# A nanobody against a BolA/IbaG family protein

The target is a BolA/IbaG family iron-sulfur metabolism protein from a Gammaproteobacteria bacterium.

Target sequence: MKLSDELKKRLRQQFADAQISVQVQGASAILGVVSKDFDGRSQVQRQQLIYSLIGDLIQTGDLHAVTIQAKTPTEIDGLA

Starting nanobody, numbered sequentially along the chain: QVQLVESGGGSVQPGGSLRLSCVVSGYTSSTQSVGWFRQVPGKGLEWVSGIRVSSGSTYYADSVKGRFTISQDNAKNTVYLQMNSLKPEDTAMYYCAASGYDESRGRPTFYWGKGTQVTVSS

The two are predicted to dock like this:
């Protein structure tokens, strides 16, 4: 299974109806999640939640560098 | 459950050193690794370093290799991050994290400390 597919699978387990994007280059990944589940959560809390879903991949060395974009739908309206 | 308490943060000048400590209580058979993440205010959370508890194998982000050393003291249930040659870009809140298992969801997870602040400025 490709790393990008595995990352999407893990994110979907927590964020079933979210907009999810995954870009993988080598051992680096960019993860985007747009979900109402982030309402009331700080950026650290959002990213801790995401890292908790993929942490064993970091342990094995499959993934070294991760950029996380964790936003609510309302926050995305302000960027578009 | 697994609980983590960080300490050792503070302010230093560039080129200085600090040692962070993470005391881990409630280790289980699911606790395979302990590591450090950091967060610059207004930016994302970045993985820094990790140690596999059973083997002692260590891992580092490219940005800290050669400057930071992670280690463990089995008798004290403590993981250390020795930070040398500190740079202003190392300024962040540093969080300890330990692997675990979320029994309610049947999957691996991390447990997190509350963080300790490191500030590197002239």
């Amino acid at each position: 299974m490709k790393l990008s597919d595995e990352l999407k699978k893990r994110l979907r387990q927590q964020f079933a109806d979210a907009q999810i994007s995954v870009q993988v280059q080598g051992a680096s990944a960019i993860l985007g999640v747009v979900s109402k589940d982030f309402d009331g959560r700080s950026q650290v809390q959002r990213q801790q939640l995401i890292y908790s879903l993929i942490g064993d991949l970091i342990q094995t060395g499959d993934l070294h560098a991760v950029t996380i974009q964790a936003k609510t739908p309302t926050e995305i309206d302000g960027l578009a | 459950q697994v609980q983590l308490v960080e300490s050792g943060g503070g302010s230093v000048q560039p080129g200085g050193s600090l040692r962070l400590s993470c005391v881990v209580s409630g280790y289980t058979s699911s606790t395979q690794s302990v590591g450090w993440f950091r967060q610059v205010p207004g930016k994302g959370l970045e993985w820094v370093s990790g140690i596999r508890v059973s083997s002692g194998s260590t891992y580092y982000a490219d940005s800290v290799k050669g400057r930071f050393t992670i280690s463990q003291d089995n008798a004290k249930n403590t993981v250390y991050l020795q930070m040398n040659s500190l740079k202003p870009e190392d300024t962040a809140m540093y969080y300890c994290a330990a692997s675990g298992y979320d029994e309610s969801r049947g999957r691996p997870t991390f447990y997190w400390g509350k963080g300790t602040q490191v500030t590197v400025s002239s």

All structures and outcomes below came from computational prediction, and no binding was measured.

## The CDR loops and the target's helical face

The first variant made three replacements in the binder: Thr31→Val in CDR1, and Ser99→Leu and Phe110→Tyr in CDR3. Thr31 had no stable contact, Ser99 grazed target Gln59, and Phe110 lay against target Ser52 and Gly55. Compared with the starting design, the variant was predicted to bind more tightly, and all three replacements were carried forward.

Val31 still made no stable contact. Leu99 packed on target Gly55 and Gln59, while Tyr110 kept the old ring's contacts, reached target Tyr51 and hydrogen-bonded through its backbone to target Ser52. Elsewhere, binder Arg52 gained a hydrogen bond to the backbone of target Gln59, and binder Arg107 lost one to target Gln14 and settled against the like-charged target Arg10. Glycine leaves a helix surface open for a partner's side chains, so fuller coverage of target Gly55 plausibly helped, although no single replacement could be credited.

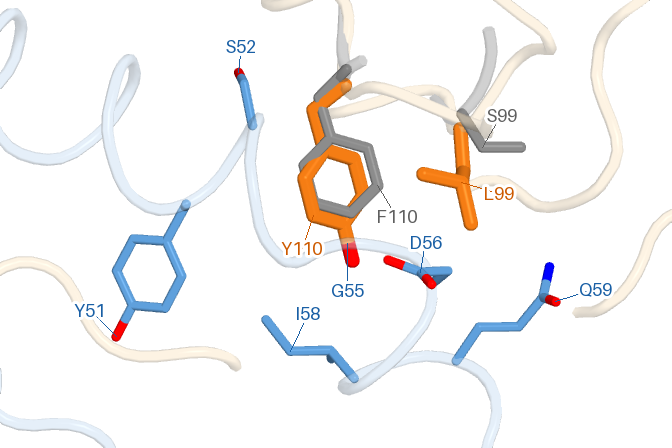
Phe110→Tyr and Ser99→Leu beside target Tyr51, Ser52, Gly55 and Gln59, with old side chains in gray, new ones in orange and target residues in blue. Here and below, any dashes link polar atoms that lie close in one sampled model; a bond that most other predictions lack is treated as absent in the text.

Ser33→Asn changed a CDR1 residue that, in the best design so far, only brushed target Gln59. The prediction for this variant was a loss in affinity, and serine stayed. Asn33 both packed on that glutamine and hydrogen-bonded to it, so the contacts did not explain the loss.

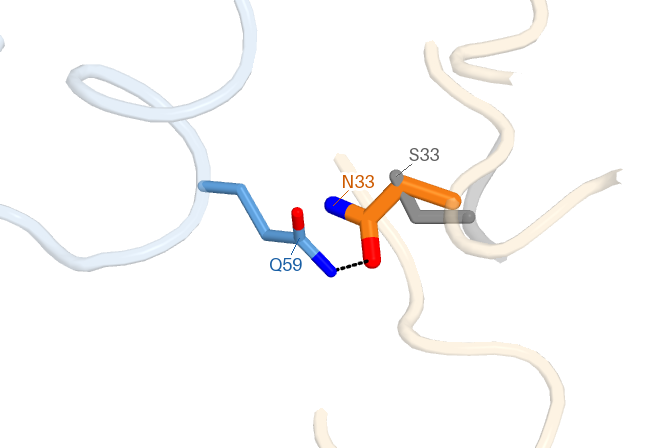
Ser33→Asn beside target Gln59.

Arg52→His, in the binder's CDR2, replaced the arginine that hydrogen-bonded to the backbone of target Gln59. The computed result was a probable improvement, and histidine was kept. His52 packed against the glutamine, without the hydrogen bond in this model. A compact ring may have fitted there better than a long, flexible, charged side chain.

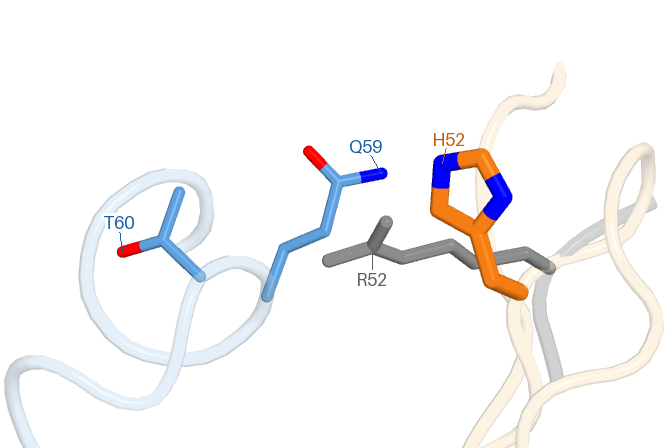
Arg52→His beside target Gln59 and Thr60.

Ser33→Glu was paired with Leu99→Met. Both original residues packed on target Gln59 at this stage, and Leu99 also covered target Gly55. Under this pair, predicted binding was far worse, and neither replacement was retained. Glu33 and Met99 preserved those contacts, and the methionine also reached target Asp56. A new negative charge near that aspartate, or methionine's greater flexibility, might have been costly, but the two could not be separated.

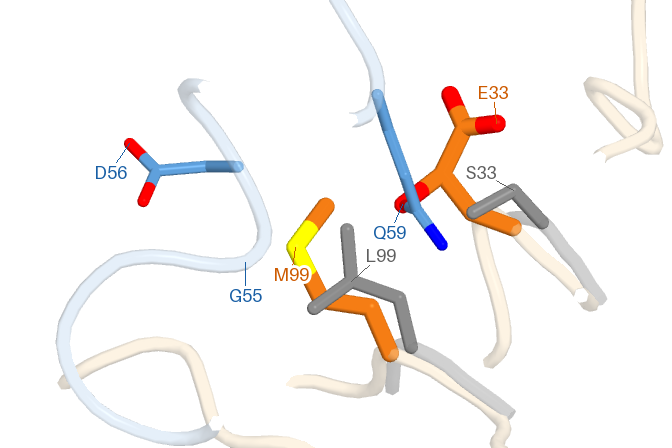
Leu99→Met and Ser33→Glu beside target Gly55, Asp56 and Gln59.

Ser33→Arg with Leu99→Thr altered the same two neighbours of target Gln59. Modelled binding suffered greatly, and the pair was dropped. No reliable arrangement of the complex emerged, so new contacts could not be read. Arginine may have crowded the site, or the shorter threonine may have left target Gly55 uncovered.

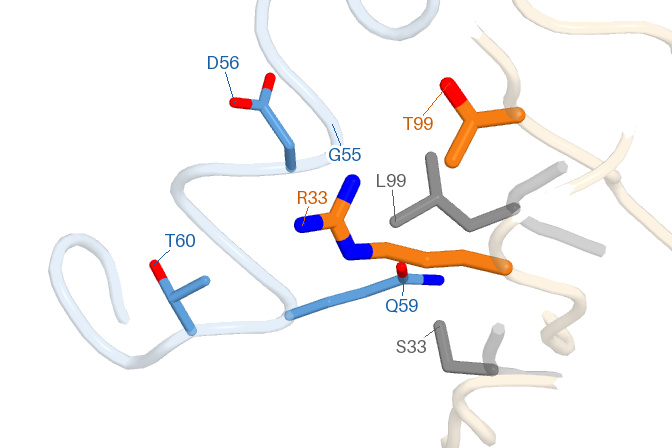
Ser33→Arg and Leu99→Thr with target Gly55, Asp56, Gln59 and Thr60.

## Along CDR3

Gly100→Ala added a methyl group to a CDR3 residue with no lasting target contact. Against the best design so far, it produced roughly equivalent predicted binding, and glycine remained. Ala100 did not engage the target either, and the loop apparently tolerated the small addition.

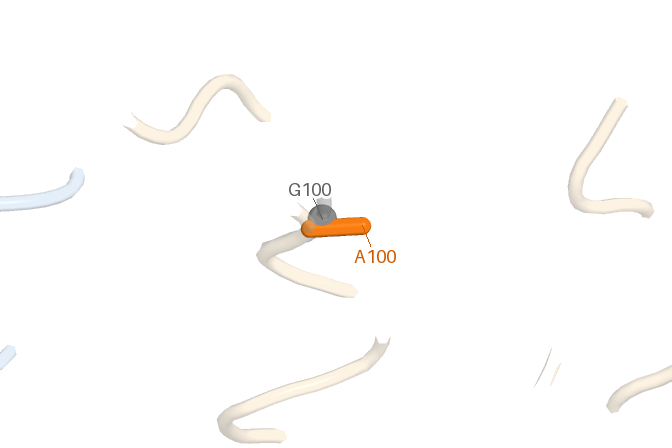
Gly100→Ala, with no target residue near enough to be drawn.

Glu103→Tyr and Pro108→Leu came together in CDR3. Glu103 made no stable contact, and Pro108 lightly touched target Ser52. The model indicated a gain in affinity, and both were carried forward. Tyr103 had no stable contact either, while Leu108 skimmed target Ser52, Asp56 and Gln59. Such light contacts explained little. Removing a negative charge or freeing the backbone from proline's ring might have helped, but neither replacement was tested alone.

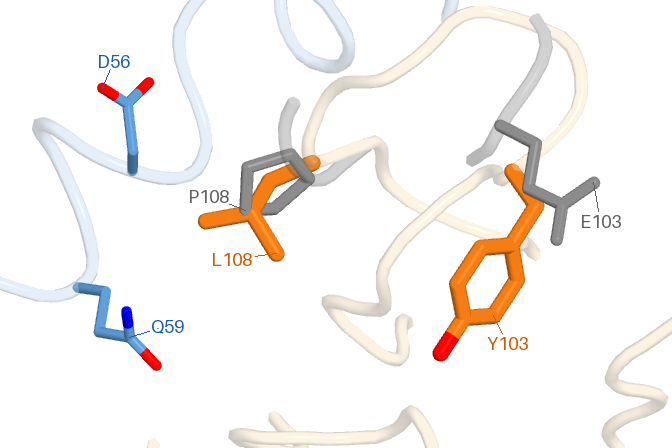
Pro108→Leu and Glu103→Tyr, with target Asp56 and Gln59.

Thr109→Gln lengthened a CDR3 side chain that just reached target Ser52. It was computed to be a probable impairment and was set aside. Gln109 touched that serine no more firmly. Binder Leu108 now packed on target Asp56, but binder Trp112, in the framework, lost its hydrogen bond to target Ser52. A change at the margin seemed to have disturbed a more useful contact nearby.

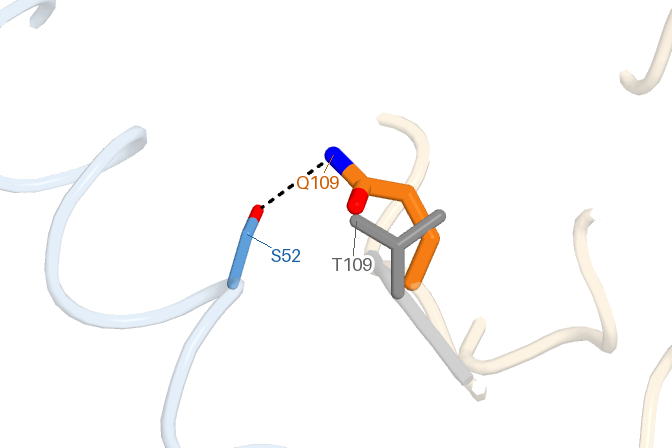
Thr109→Gln beside target Ser52.

Leu99→Tyr put an aromatic ring in place of the leucine covering target Gly55 and Gln59. With it, binding was expected to be worse, and leucine stayed. Tyr99 kept both contacts, packed on target Asp56 and hydrogen-bonded to its backbone, and binder Tyr110 gained a hydrogen bond to target Gln59. However, binder Gln32 lost its hydrogen bond to that glutamine, binder Phe37 came off target Ile58, and binder Tyr110 came off target Ser52. The larger ring probably won its local contacts at the expense of the wider fit.

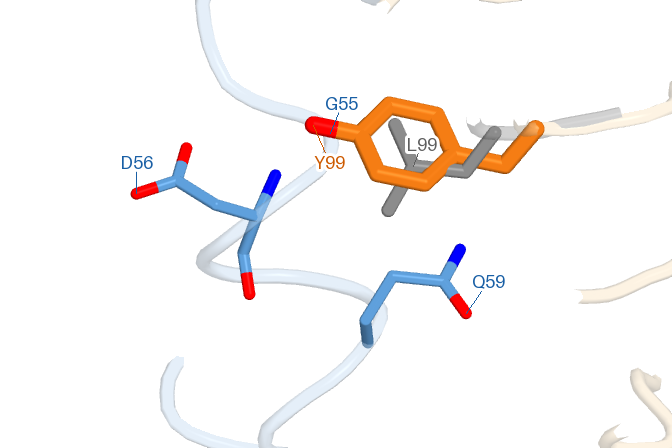
Leu99→Tyr beside target Gly55, Asp56 and Gln59.

Arg107→Ser shortened a CDR3 residue that by now only grazed target Gln14 and Leu53. Predicted binding was essentially unaffected, and arginine remained. Ser107 had no stable target contact, which suggested that the arginine's reach and charge contributed little.

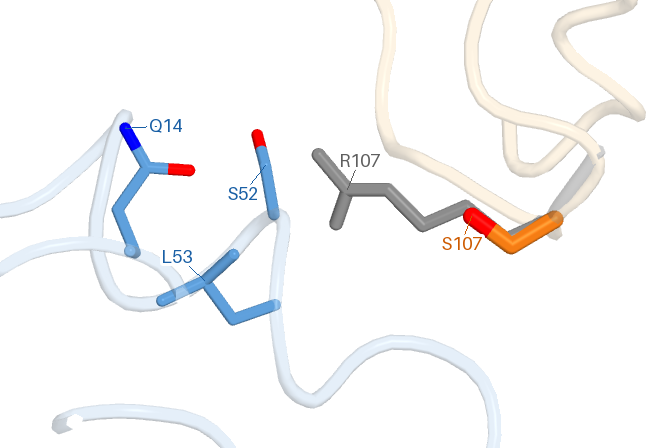
Arg107→Ser with target Gln14, Ser52 and Leu53.

## CDR1 and the two sides of CDR3

Ser33→Asn was tried again, now in a design where the serine hydrogen-bonded to target Gln59. Relative to the best design so far, it gave much looser predicted binding and was discarded. Asn33 packed on the glutamine without a hydrogen bond, and binder Phe37 lost its contact with target Ile58. Asparagine had fared poorly both with and without that bond, so its greater size or different shape was a plausible cause. The heavier penalty here may have reflected the serine bond it displaced.

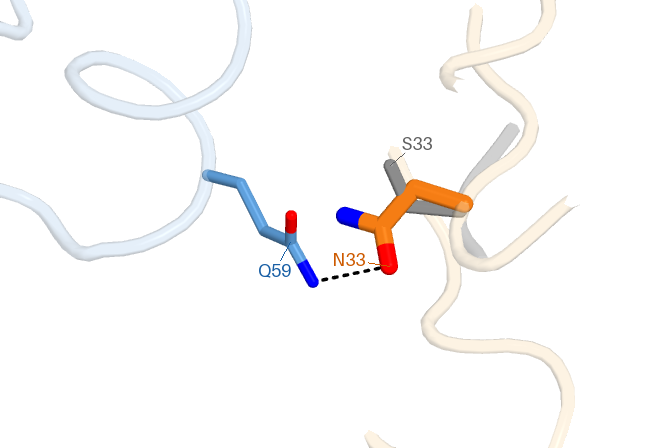
Ser33→Asn in the updated design, beside target Gln59.

Leu99→Glu was combined with Leu108→Ile. Leu99 rested on target Gly55 and Gln59, while Leu108 lightly touched target Ser52, Asp56 and Gln59. A large loss in affinity was predicted, and both leucines stayed. The model could not place the binder with confidence. A carboxylate close to target Asp56 could have been repelled, although the isoleucine's share was unknown.

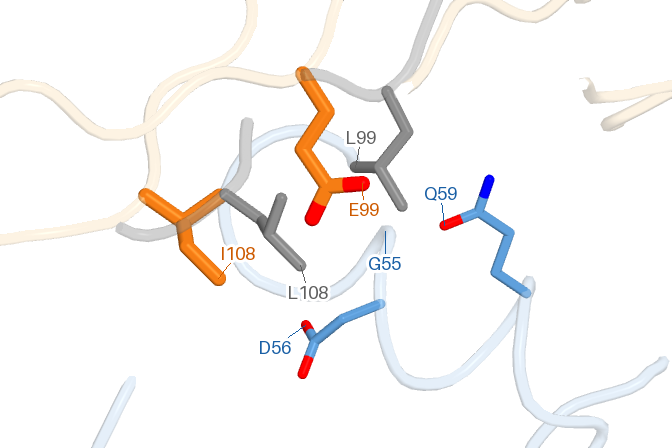
Leu99→Glu and Leu108→Ile with target Gly55, Asp56 and Gln59.

Ser33→Ile and Thr109→Ser changed, respectively, a hydrogen-bond partner of target Gln59 and a light contact with target Ser52. The computed outcome was a probable severe impairment, and neither was kept. The binding geometry was too uncertain to interpret. Isoleucine is bulkier than serine and lacks its hydroxyl, making it a reasonable suspect, but the change at binder position 109 could also have mattered.

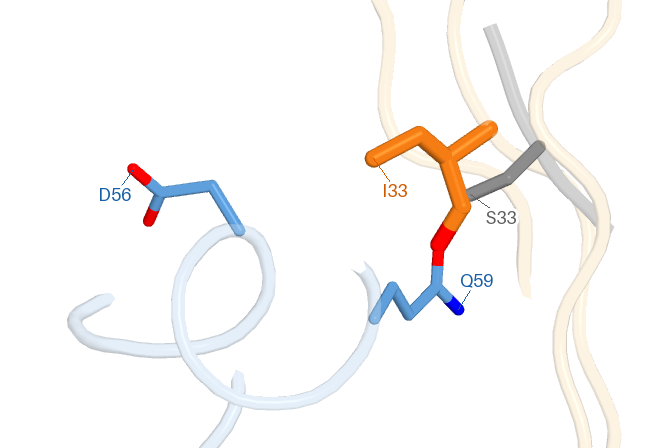
Ser33→Ile with target Asp56 and Gln59.

Arg107→Thr, Leu108→Val and Tyr110→Pro rewrote a stretch of CDR3. The first two residues met the target only lightly, whereas Tyr110 packed on target Tyr51, Ser52 and Gly55. Under these replacements, modelled binding was far worse, and all were dropped. No trustworthy complex was obtained. Proline removes the aromatic surface and constrains the backbone, so it was a likely contributor, though not an isolated one.

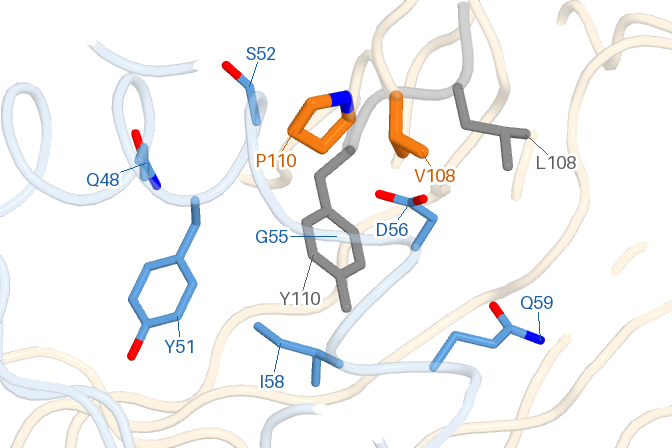
Tyr110→Pro and Leu108→Val with target Tyr51, Ser52, Gly55 and neighbouring residues.

## Around target Gln59 and Ser52

Ser33→Val, His52→Thr and Leu99→Ala changed one residue in each CDR. Ser33 hydrogen-bonded to target Gln59, His52 packed on it and now also bonded to its backbone, and Leu99 covered it along with target Gly55. Predicted binding suffered badly, and the variant was abandoned. The binder's position was unresolved, perhaps because so much support around one target residue had been removed at once.

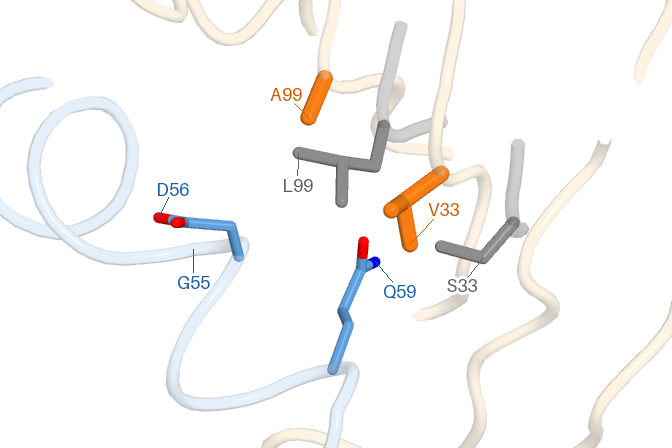
Leu99→Ala and Ser33→Val with target Gly55, Asp56 and Gln59.

His52→Thr was then made alone, removing the binder ring that packed and hydrogen-bonded at target Gln59. Compared with the best design so far, it produced looser predicted binding, and histidine stayed. Thr52 scarcely reached the glutamine, and binder Gln32 lost its hydrogen bond to it as well. Threonine was probably too short. With the earlier arginine result, this suggested that the position favored intermediate reach and a surface that could pack.

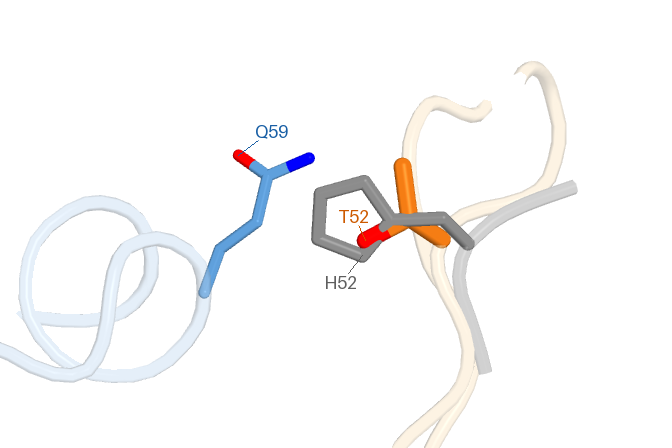
His52→Thr beside target Gln59.

Ser33→Ala with Leu99→Gly removed the hydroxyl bonded to target Gln59 and the side chain covering target Gly55 and Gln59. The prediction was a steep loss in affinity, and neither was retained. No dependable model of the complex resulted. Crowding was unlikely with such small residues, so lost contacts or a more flexible CDR3 were better explanations.

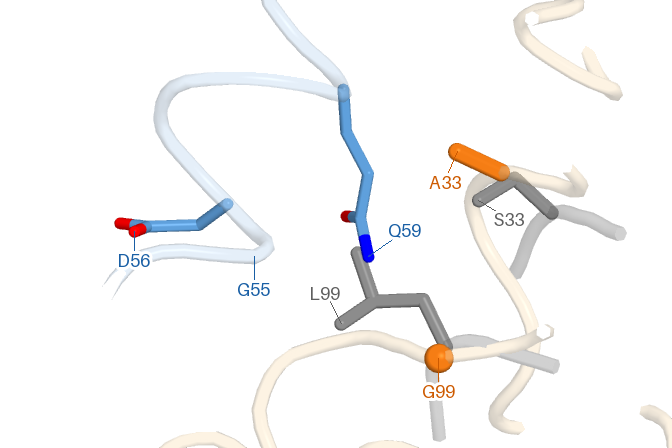
Leu99→Gly and Ser33→Ala with target Gly55, Asp56 and Gln59.

Ser33→Arg, Leu99→Tyr and Thr109→Tyr enlarged three side chains. Ser33 had bonded to target Gln59, Leu99 had packed on target Gly55 and Gln59, and Thr109 had brushed target Ser52. The model pointed to a probable severe impairment, and the set was discarded. The way the proteins met was left uncertain. Tyr99 alone had been less damaging, so the other replacements likely added to the cost, possibly through crowding.

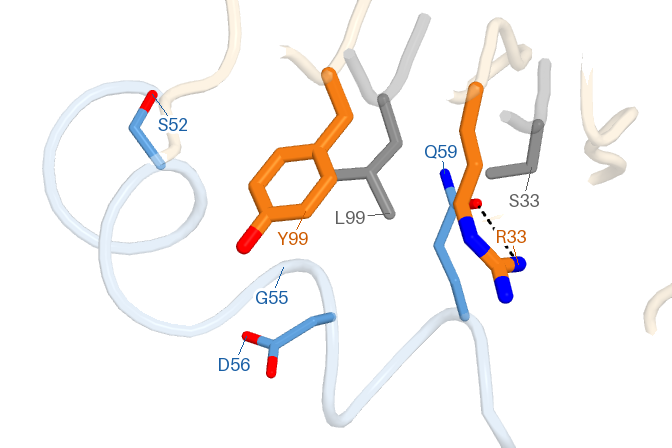
Leu99→Tyr and Ser33→Arg with target Ser52, Gly55, Asp56 and Gln59.

Thr109→Ile and Tyr110→Val altered adjacent CDR3 residues, the first just touching target Ser52 and the second lying across target Tyr51, Ser52 and Gly55. Under this pair, expected binding was far worse, and both were dropped. The model found no convincing placement for the binder. Valine probably could not span the surface covered by the ring, although the isoleucine's effect could not be separated.

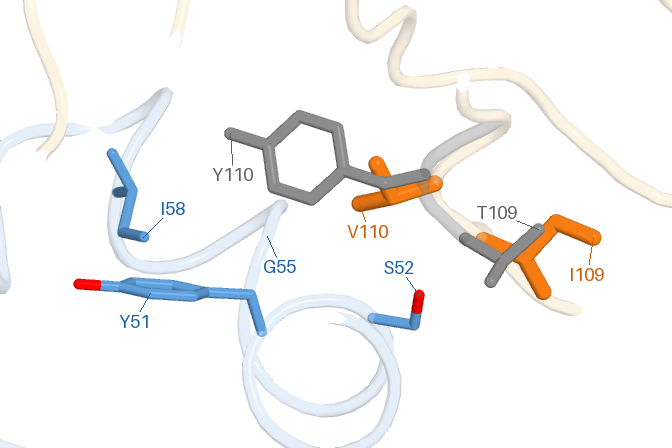
Tyr110→Val and Thr109→Ile with target Tyr51, Ser52, Gly55 and Ile58.

## The whole interface

The best design overall carried Thr31→Val, Arg52→His, Ser99→Leu, Glu103→Tyr, Pro108→Leu and Phe110→Tyr. It was predicted to bind far better than the starting nanobody, with a confidently modelled interface.

Final sequence: QVQLVESGGGSVQPGGSLRLSCVVSGYTSSVQSVGWFRQVPGKGLEWVSGIHVSSGSTYYADSVKGRFTISQDNAKNTVYLQMNSLKPEDTAMYYCAALGYDYSRGRLTYYWGKGTQVTVSS

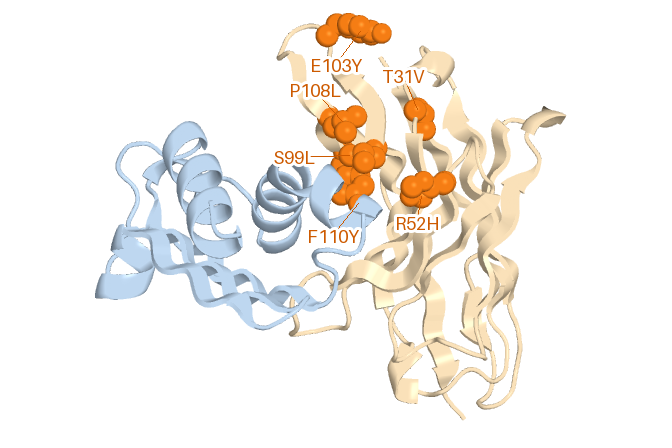
The final complex, with the target in pale blue, the binder in pale orange and the side chains that differ from the start as orange spheres.

The predictions favored a binder that covered the target's helical surface from Val44 to Gln59, much of it with framework residues. Binder Gln39 and Tyr95 packed on target Val44, binder Phe37 on target Tyr51 and Ile58, and binder Trp47 on target Ile58 and His64. Binder Leu45 packed on target Gln47, Gln48 and Tyr51, with backbone hydrogen bonds to target Gln47 and Tyr51. Binder Trp112 lay on target Gln48 and Tyr51 and bonded to target Ser52. This largely hydrophobic framework patch was never varied, so its importance was inferred from contacts alone.

Around target Gln59, the predictions favored polar partners of closely matched size: the binder's Gln32, a small hydroxyl-bearing serine at 33 and a compact histidine ring at 52. Over target Gly55, they favored a medium hydrophobic side chain, leucine, at binder position 99, and an aromatic ring at 110 that also reached target Tyr51 and Ser52. Binder positions 100 and 107 tolerated the replacements tried singly, while the individual value of Val31, Tyr103 and Leu108 remained unknown.

The single replacements argued against asparagine at binder position 33, threonine at 52, tyrosine at 99 and glutamine at 109. Less directly, the combined variants argued against charged or nonpolar residues at 33, small or acidic residues at 99, and loss of the ring at 110. Added contacts did not ensure better predicted binding, especially when they came at the cost of neighbouring ones.